Designing a minibinder against 6-carboxy-5,6,7,8-tetrahydropterin synthase

The starting design was a helical minibinder of 78 residues, and it had no reliable predicted position on its target, bacterial 6-carboxy-5,6,7,8-tetrahydropterin synthase. Every structure and binding outcome described here was computed rather than measured.

Target sequence: MTSEVQKAGRPVALLTRQESFSAAHRLWADSLSDAENRALYGPCANEYGHGHDYVLEVTVKGAIDPATGMVINLTDLRDAMRELVVSHVDHHHLNHDVAICKGLNPTTENLAVLFWDRLGTRFPGLLDEVRLRETPKNWVVYRGERT

Starting binder: MSALYEYLRKKGDNRFLEKLAKKYPFFFRMASKSFEELLRKNGGRFDREAAEEIARRTRWFEGADKEFYRRFRRLLLR

The two are predicted to dock like this:
Amino acid sequence: MTSEVQKAGRPVALLTRQESFSAAHRLWADSLSDAENRALYGPCANEYGHGHDYVLEVTVKGAIDPATGMVINLTDLRDAMRELVVSHVDHHHLNHDVAICKGLNPTTENLAVLFWDRLGTRFPGLLDEVRLRETPKNWVVYRGERT
Amino acid sequence: MSALYEYLRKKGDNRFLEKLAKKYPFFFRMASKSFEELLRKNGGRFDREAAEEIARRTRWFEGADKEFYRRFRRLLLR
Repeated sequence: MTSEVQKAGRPVALLTRQESFSAAHRLWADSLSDAENRALYGPCANEYGHGHDYVLEVTVKGAIDPATGMVINLTDLRDAMRELVVSHVDHHHLNHDVAICKGLNPTTENLAVLFWDRLGTRFPGLLDEVRLRETPKNWVVYRGERT
Repeated sequence: MSALYEYLRKKGDNRFLEKLAKKYPFFFRMASKSFEELLRKNGGRFDREAAEEIARRTRWFEGADKEFYRRFRRLLLR
């Protein structure tokens, strides 16, 4: 077996795919008064909402398969991001008729956690990071940690 | 021009359509993407049921601008 002369371990790489989508949302916490919600969320508390052009970046981490030269197939990552996330949210109002967001206050933080959970079903143990950019200057990074 | 713009343009009220696209470009882009999705899913056909679906998906806009939403919906379902 040639493995006896092979180098120790396989190199590990991070692989990131970016996808974008546009969605409208409204931010509201049922536990707060109307005045508290408007103070906290400002324009995002508008009952009718407003929209963002989101950028979703998903990073997987894994050993490079010496047979294929890949951590995973980037096409599979792209297709999973589109199937499990983007197709559900793109061009929709996140508070209406988006089943995956039902009952969710669609903050950037809560969306990042939701997207992590959905993508984790396809890539168990491989997800390293979900980064969700709400504006050119604001984004959230979620790496699967819970208290 | 989006496919939704051309579809609505044929319904008449072109001055309103120009105002809508200019004043609410983000809304119009979202509605246009929904229109294109439903066209693709329906093999290029856009029937009354598809128009009603877009009206439902865009109903949240009524609270942003009731007059513009009502005219948009009327044009869409005409």

Each variant made replacements in the template, meaning the best binder so far, and was compared with it. The template changed only where stated.

Variant 1. With F26->K in helix 3 and W60->T in helix 4 applied, binding was predicted to be reduced. Two aromatic side chains gave way to a charged one and a small polar one. Losing nonpolar surface may have mattered, but neither design had a dependable pose in which to check.

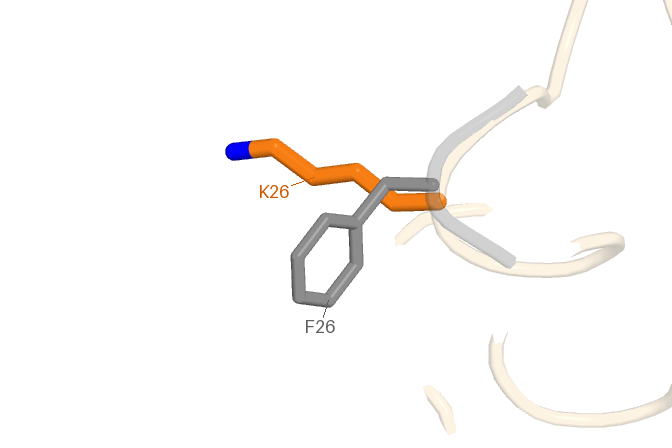
F26->K with the old binder laid onto the new pose, in close-up colours of gray for the old side chain, orange for the new and blue for target residues, none of which is near enough to draw here. Dashes in these pictures mark polar contacts in a single prediction; the description keeps to bonds found in a majority of the models.

Variant 2. The E37->Q variant was predicted to associate about as readily as the template. This helix 3 replacement removed a negative charge while keeping the side chain's length. The placement stayed uncertain, and E37 was retained.

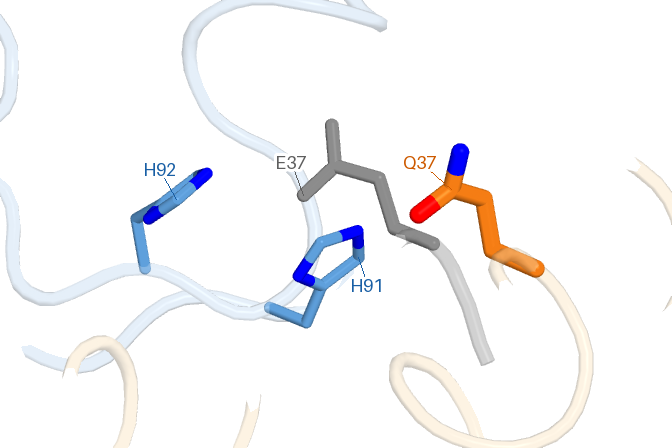
E37->Q beside target H91 and H92.

Variant 3. Following R29->K and M30->Y, both in helix 3, the modelled complex was less stable. The first kept a positive charge, while the second exchanged a flexible side chain for a rigid ring. No trustworthy contacts were available to explain the decline.

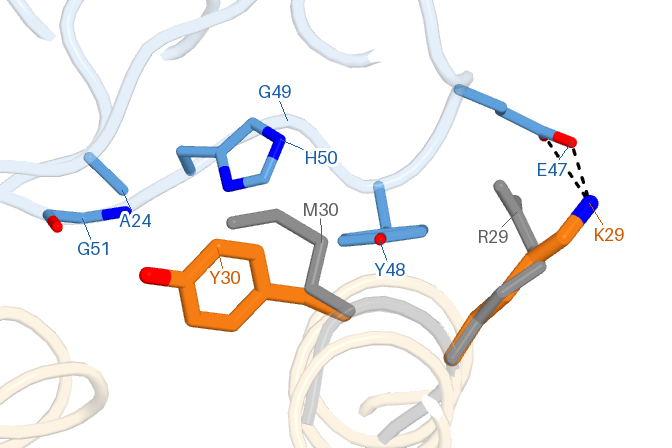
R29->K and M30->Y near target A24, Y48 and H50, with the old binder laid onto the new pose.

Variant 4. The consequence of F26->N in helix 3 and G63->M in helix 4 was weaker predicted binding. Position 26 became polar and position 63 gained bulk. The binder still found no settled position, and the two effects could not be separated.

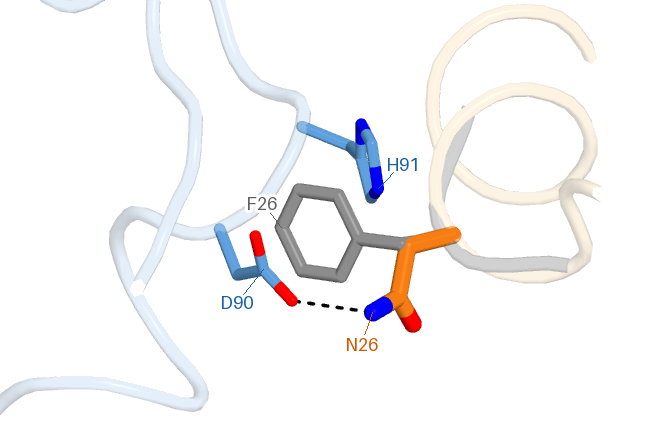
F26->N near target D90 and H91, with the old binder laid onto the new pose.

Variant 5. With K33->L in helix 3 and R57->K in helix 4 applied, computed binding was reduced. The leucine removed a positive charge, whereas the lysine preserved one. The pose remained too uncertain to show which mattered.

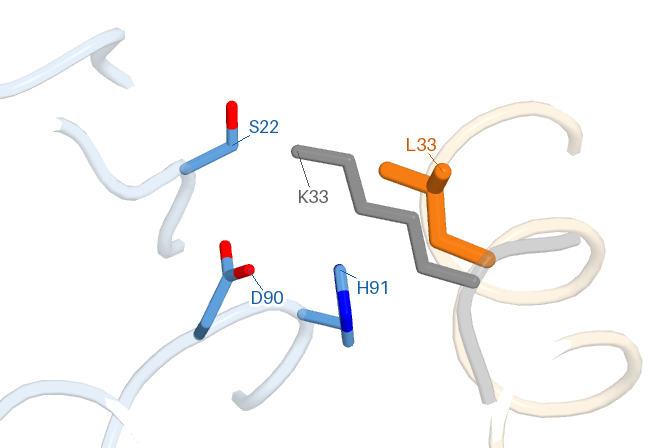
K33->L beside target S22, D90 and H91.

Variant 6. The R29->S variant was expected to associate less readily than the template. This lone replacement suggested that a long, positive side chain was useful at this point in helix 3, although no partner could yet be assigned to it.

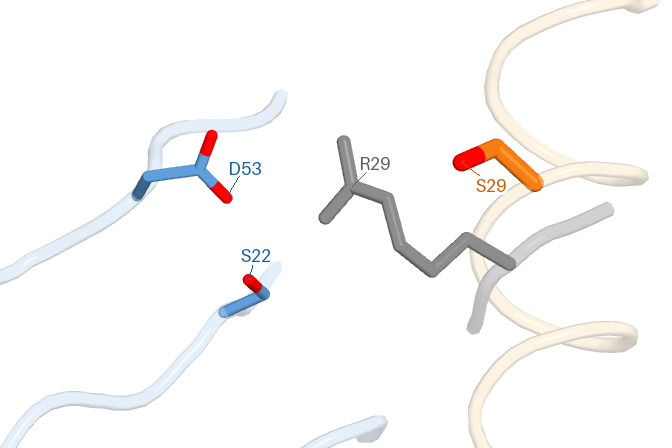
R29->S beside target S22 and D53.

Variant 7. Following F26->M, the modelled complex was more stable, and this variant became the template. A credible pose appeared, with M26 of helix 3 lying against G51, H52 and D53 on a target strand. Methionine is nonpolar like phenylalanine but slimmer and more flexible, so it may have fitted this surface where a ring could not.

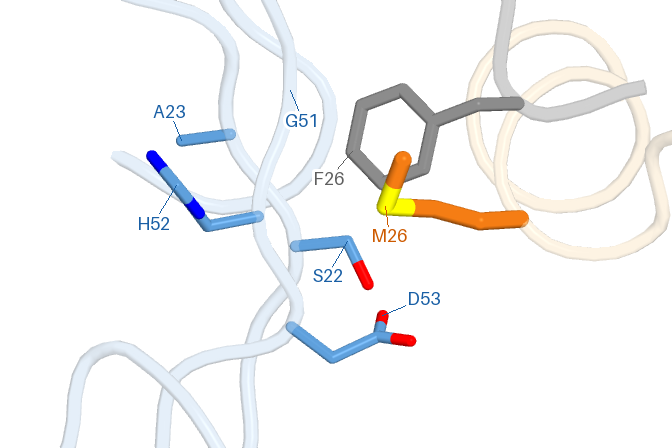
F26->M beside target S22, A23, G51, H52 and D53.

Variant 8. The consequence of R57->Y and R59->V in helix 4 was much weaker predicted binding. In the template, R57 had only grazed target H91, H92, H93 and D97, while R59 had rested on target Y48 and hydrogen bonded to it. The variant lost its defined pose. Valine probably lacked the reach to cover Y48, though removing the charge at 57 could also have contributed.

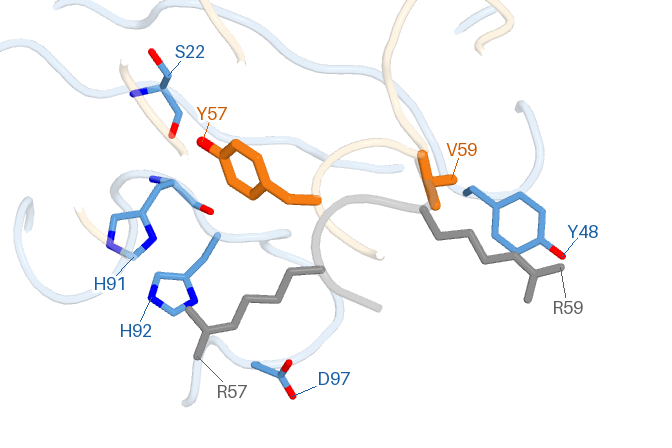
R57->Y and R59->V near target Y48, H91, H92 and D97, with the variant laid onto the earlier pose.

Variant 9. With A64->S in helix 4 and F68->L in helix 5 applied, predicted binding was enhanced, and both were carried forward. Neither position touched the target consistently before or after. Elsewhere, binder R57 gained a salt bridge to target D97. The replacements may have acted indirectly by adjusting how the helices sat, and neither could be credited alone.

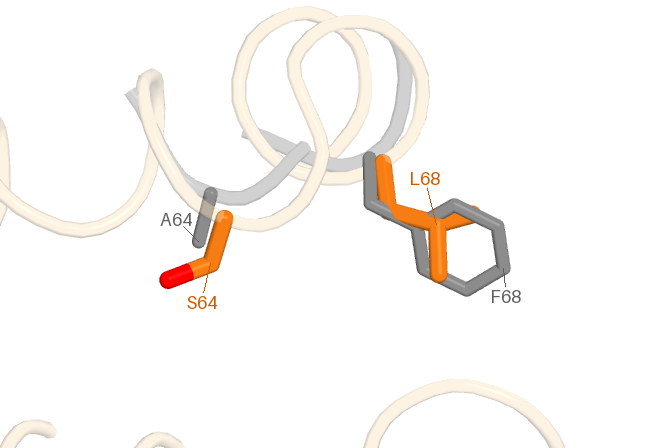
A64->S and F68->L, with no target residue near enough to draw.

Variant 10. The variant carrying R59->F and W60->S in helix 4 was predicted to associate far less readily than the template. R59 had packed and hydrogen bonded with target Y48, and W60 had spread across target A24, Y48, H50, G51 and H93. Afterwards the binder could not be placed reliably. Serine offers little of tryptophan's broad surface and phenylalanine cannot make arginine's hydrogen bond, so either loss could have been responsible.

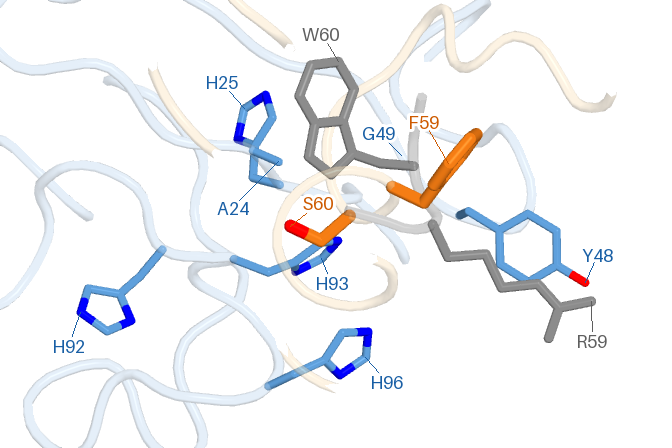
R59->F and W60->S near target A24, Y48 and H93, with the variant laid onto the earlier pose.

Variant 11. Following S34->D and E37->D in helix 3, the modelled complex was far less stable. S34 had hydrogen bonded to both the backbone and side chain of target H91, against which binder E37 packed. The variant had no dependable pose. Aspartate at 34 lacked serine's hydroxyl donor and brought negative charge towards a loop containing target D90, while aspartate at 37 had less reach. Either might have loosened the hold on that loop.

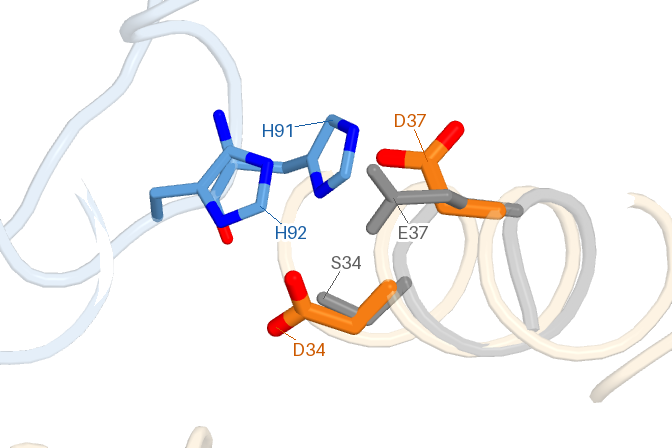
S34->D and E37->D near target H91 and H92, with the variant laid onto the earlier pose.

Variant 12. The consequence of I54->L and E62->A in helix 4 was much stronger predicted binding, and this pair entered the template. Position 54 made no lasting target contact in either form. E62 had merely brushed target Y48, whereas A62 packed against it, perhaps because a methyl group could approach the ring more easily than a charged carboxylate. Binder R56 took over the salt bridge to target D97 from R57. Meanwhile, binder R59 lost its hydrogen bond to Y48, and binder W60 its packing on that ring. Helix 4 seemed to have resettled, but the share due to each replacement was unknown.

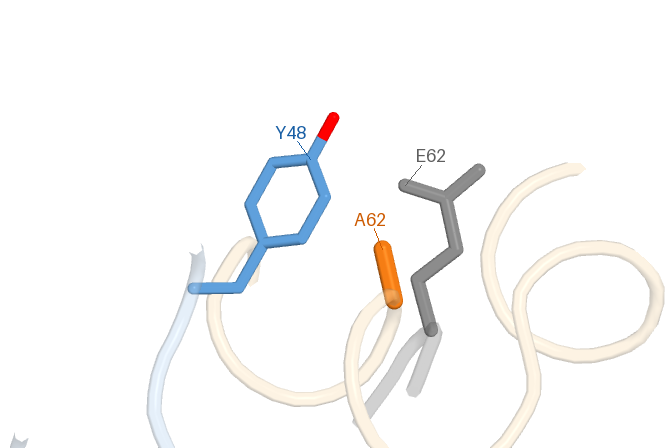
E62->A beside target Y48.

Variant 13. With M30->L in helix 3 and W60->G in helix 4 applied, computed binding was greatly reduced. M30 had lain against target S22, A23 and H91, and W60 against target A24, H50, G51 and H93. No reliable placement survived. Glycine removed the large ring entirely and tends to destabilize helices, while branched leucine may have fitted less well than methionine.

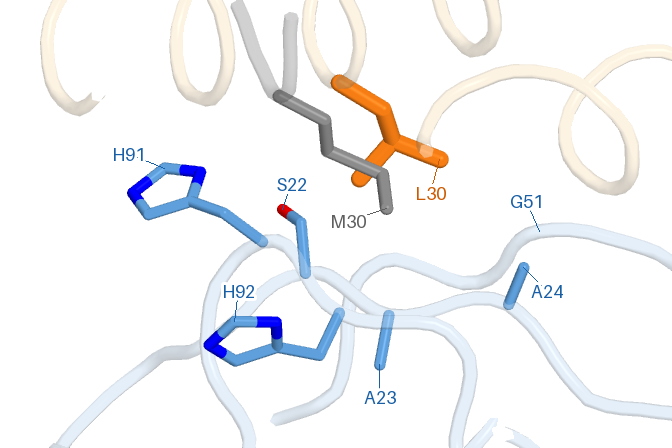
M30->L beside target S22, A23 and H91.

Variant 14. The S64->N variant was expected to associate far less readily than the template. S64 in helix 4 had had no regular target partner, but N64 packed on target N46. Binder W60 gained packing on target Y48 and H96, and binder E37 a hydrogen bond to target H91. However, binder M26 lost its contacts with target S22 and D53, and binder S34 its hydrogen bond to the H91 side chain. The larger residue may have tilted the binder, buying new contacts at the expense of more valuable ones on helix 3.

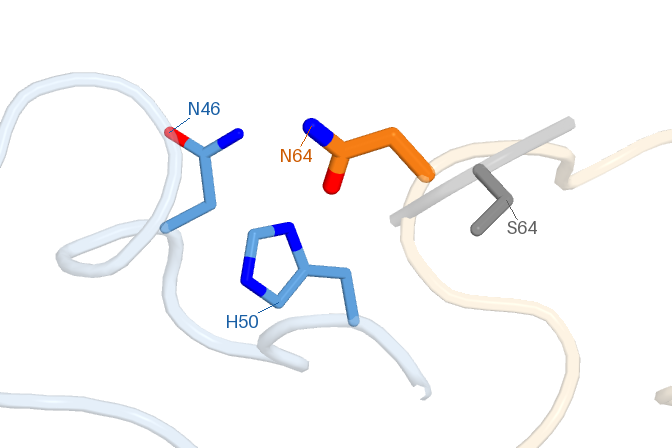
S64->N beside target N46 and H50.

Variant 15. Following M26->L in helix 3 and G63->N in helix 4, the modelled complex was much less stable. M26 had covered target S22, G51, H52 and D53, and the backbone of G63 had hydrogen bonded to target N46. The pose then became uncertain. Leucine may have been too branched for the strand surface, or a side chain at 63 may have obstructed the backbone's approach.

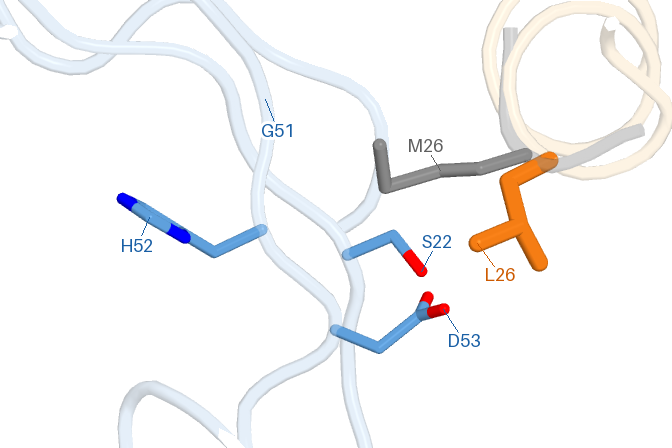
M26->L near target S22, G51, H52 and D53, with the variant laid onto the earlier pose.

Variant 16. The consequence of K33->R in helix 3 was weaker predicted binding. Arginine kept lysine's salt bridge to target D90 and its packing on target H91, and also packed against D90. Yet binder M26 lost contact with target S22. Charge alone was apparently insufficient, and the bulkier tip may have nudged the helix away from the strand.

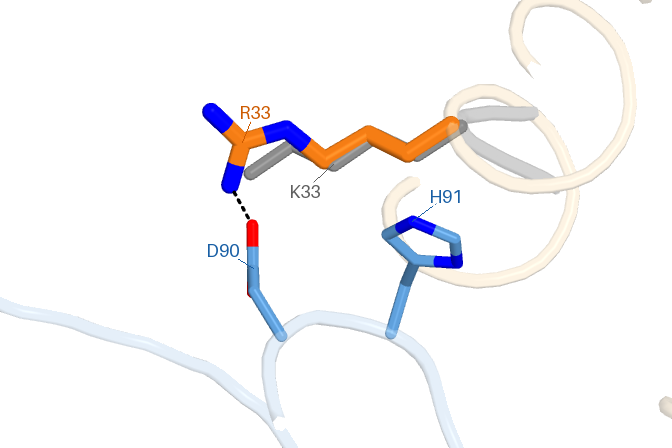
K33->R beside target D90 and H91.

Variant 17. With M30->K in helix 3 and S64->D in helix 4 applied, predicted binding fell sharply. M30 had nestled among target S22, A23 and H91, while S64 had lacked a steady contact. The variant had no clear pose. Burying a charge at 30 was plausibly costly, but aspartate at 64 also resembled the asparagine of variant 14 in size.

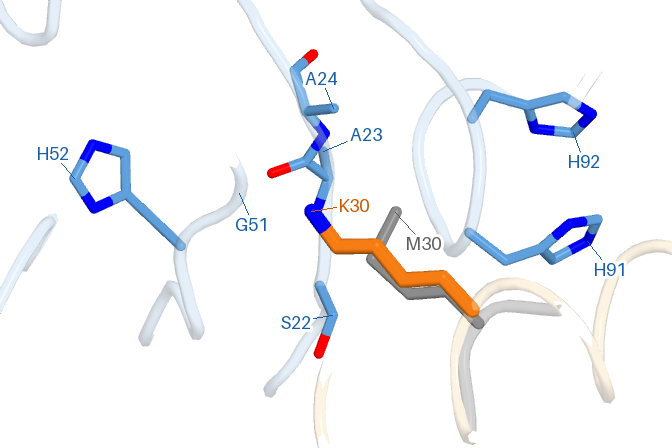
M30->K near target S22, A23 and H91, with the variant laid onto the earlier pose.

Variant 18. The variant carrying M30->L and K33->Q in helix 3 was predicted to associate far less readily than the template. M30 had packed on target S22, A23 and H91, and K33 had paired with target D90 while lying against H91. The binder was left without a reliable position. Neutral glutamine could not form that salt bridge, and leucine was again never tested alone, so the cause stayed unresolved.

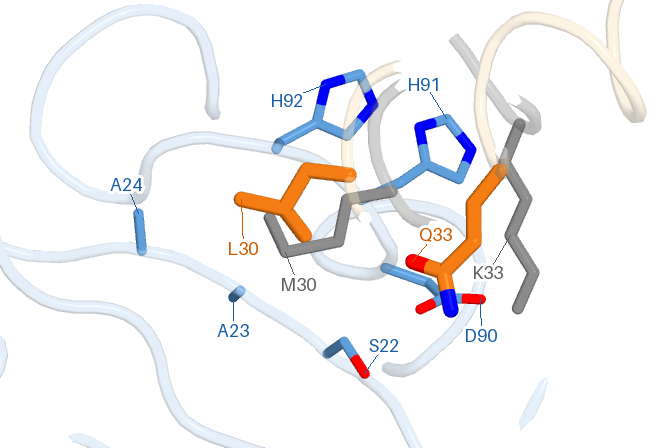
M30->L and K33->Q beside target S22, A23, D90 and H91.

The best design overall was variant 12, which carried F26->M, I54->L, E62->A, A64->S and F68->L. It had a confidently modelled interface and was predicted to bind far better than the starting design.

Final binder: MSALYEYLRKKGDNRFLEKLAKKYPMFFRMASKSFEELLRKNGGRFDREAAEELARRTRWFAGSDKELYRRFRRLLLR

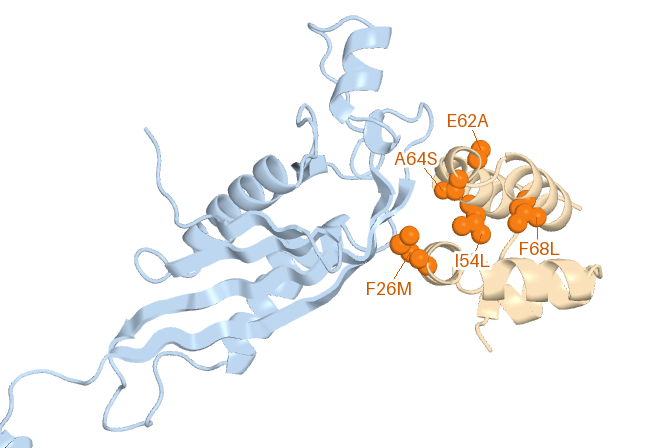
The final complex, with the target pale blue, the binder pale orange and side chains that differ from the start as orange spheres.

Against this target, the predictions favored an interface carried by helices 3 and 4. On helix 3, flexible, unbranched M26 and M30 covered the target strands around S22, A23 and G51 to D53, with the clearest evidence at position 26. Positive R29 and K33 formed salt bridges to target D53 and D90 respectively. The small hydroxyl of binder S34 hydrogen bonded to target H91, and the longer binder E37 packed on that histidine while hydrogen bonding to target H92.

On helix 4, the favored arrangement had broad, aromatic W60 against target A24, H50, G51 and H93, and positive R56 paired with target D97. Long R59 and small A62 both packed on target Y48, while the backbone of binder G63 hydrogen bonded to target N46.

The predictions argued against phenylalanine at binder position 26, serine at 29, arginine at 33 and asparagine at 64, each judged by a single replacement. Paired replacements also cautioned, less conclusively, against shrinking W60, replacing M30 or R59, neutralizing K33, enlarging G63 or putting aspartate at 34 and 37. Extra contacts brought no predicted benefit when they came with a looser fit of M26 on the target's strands.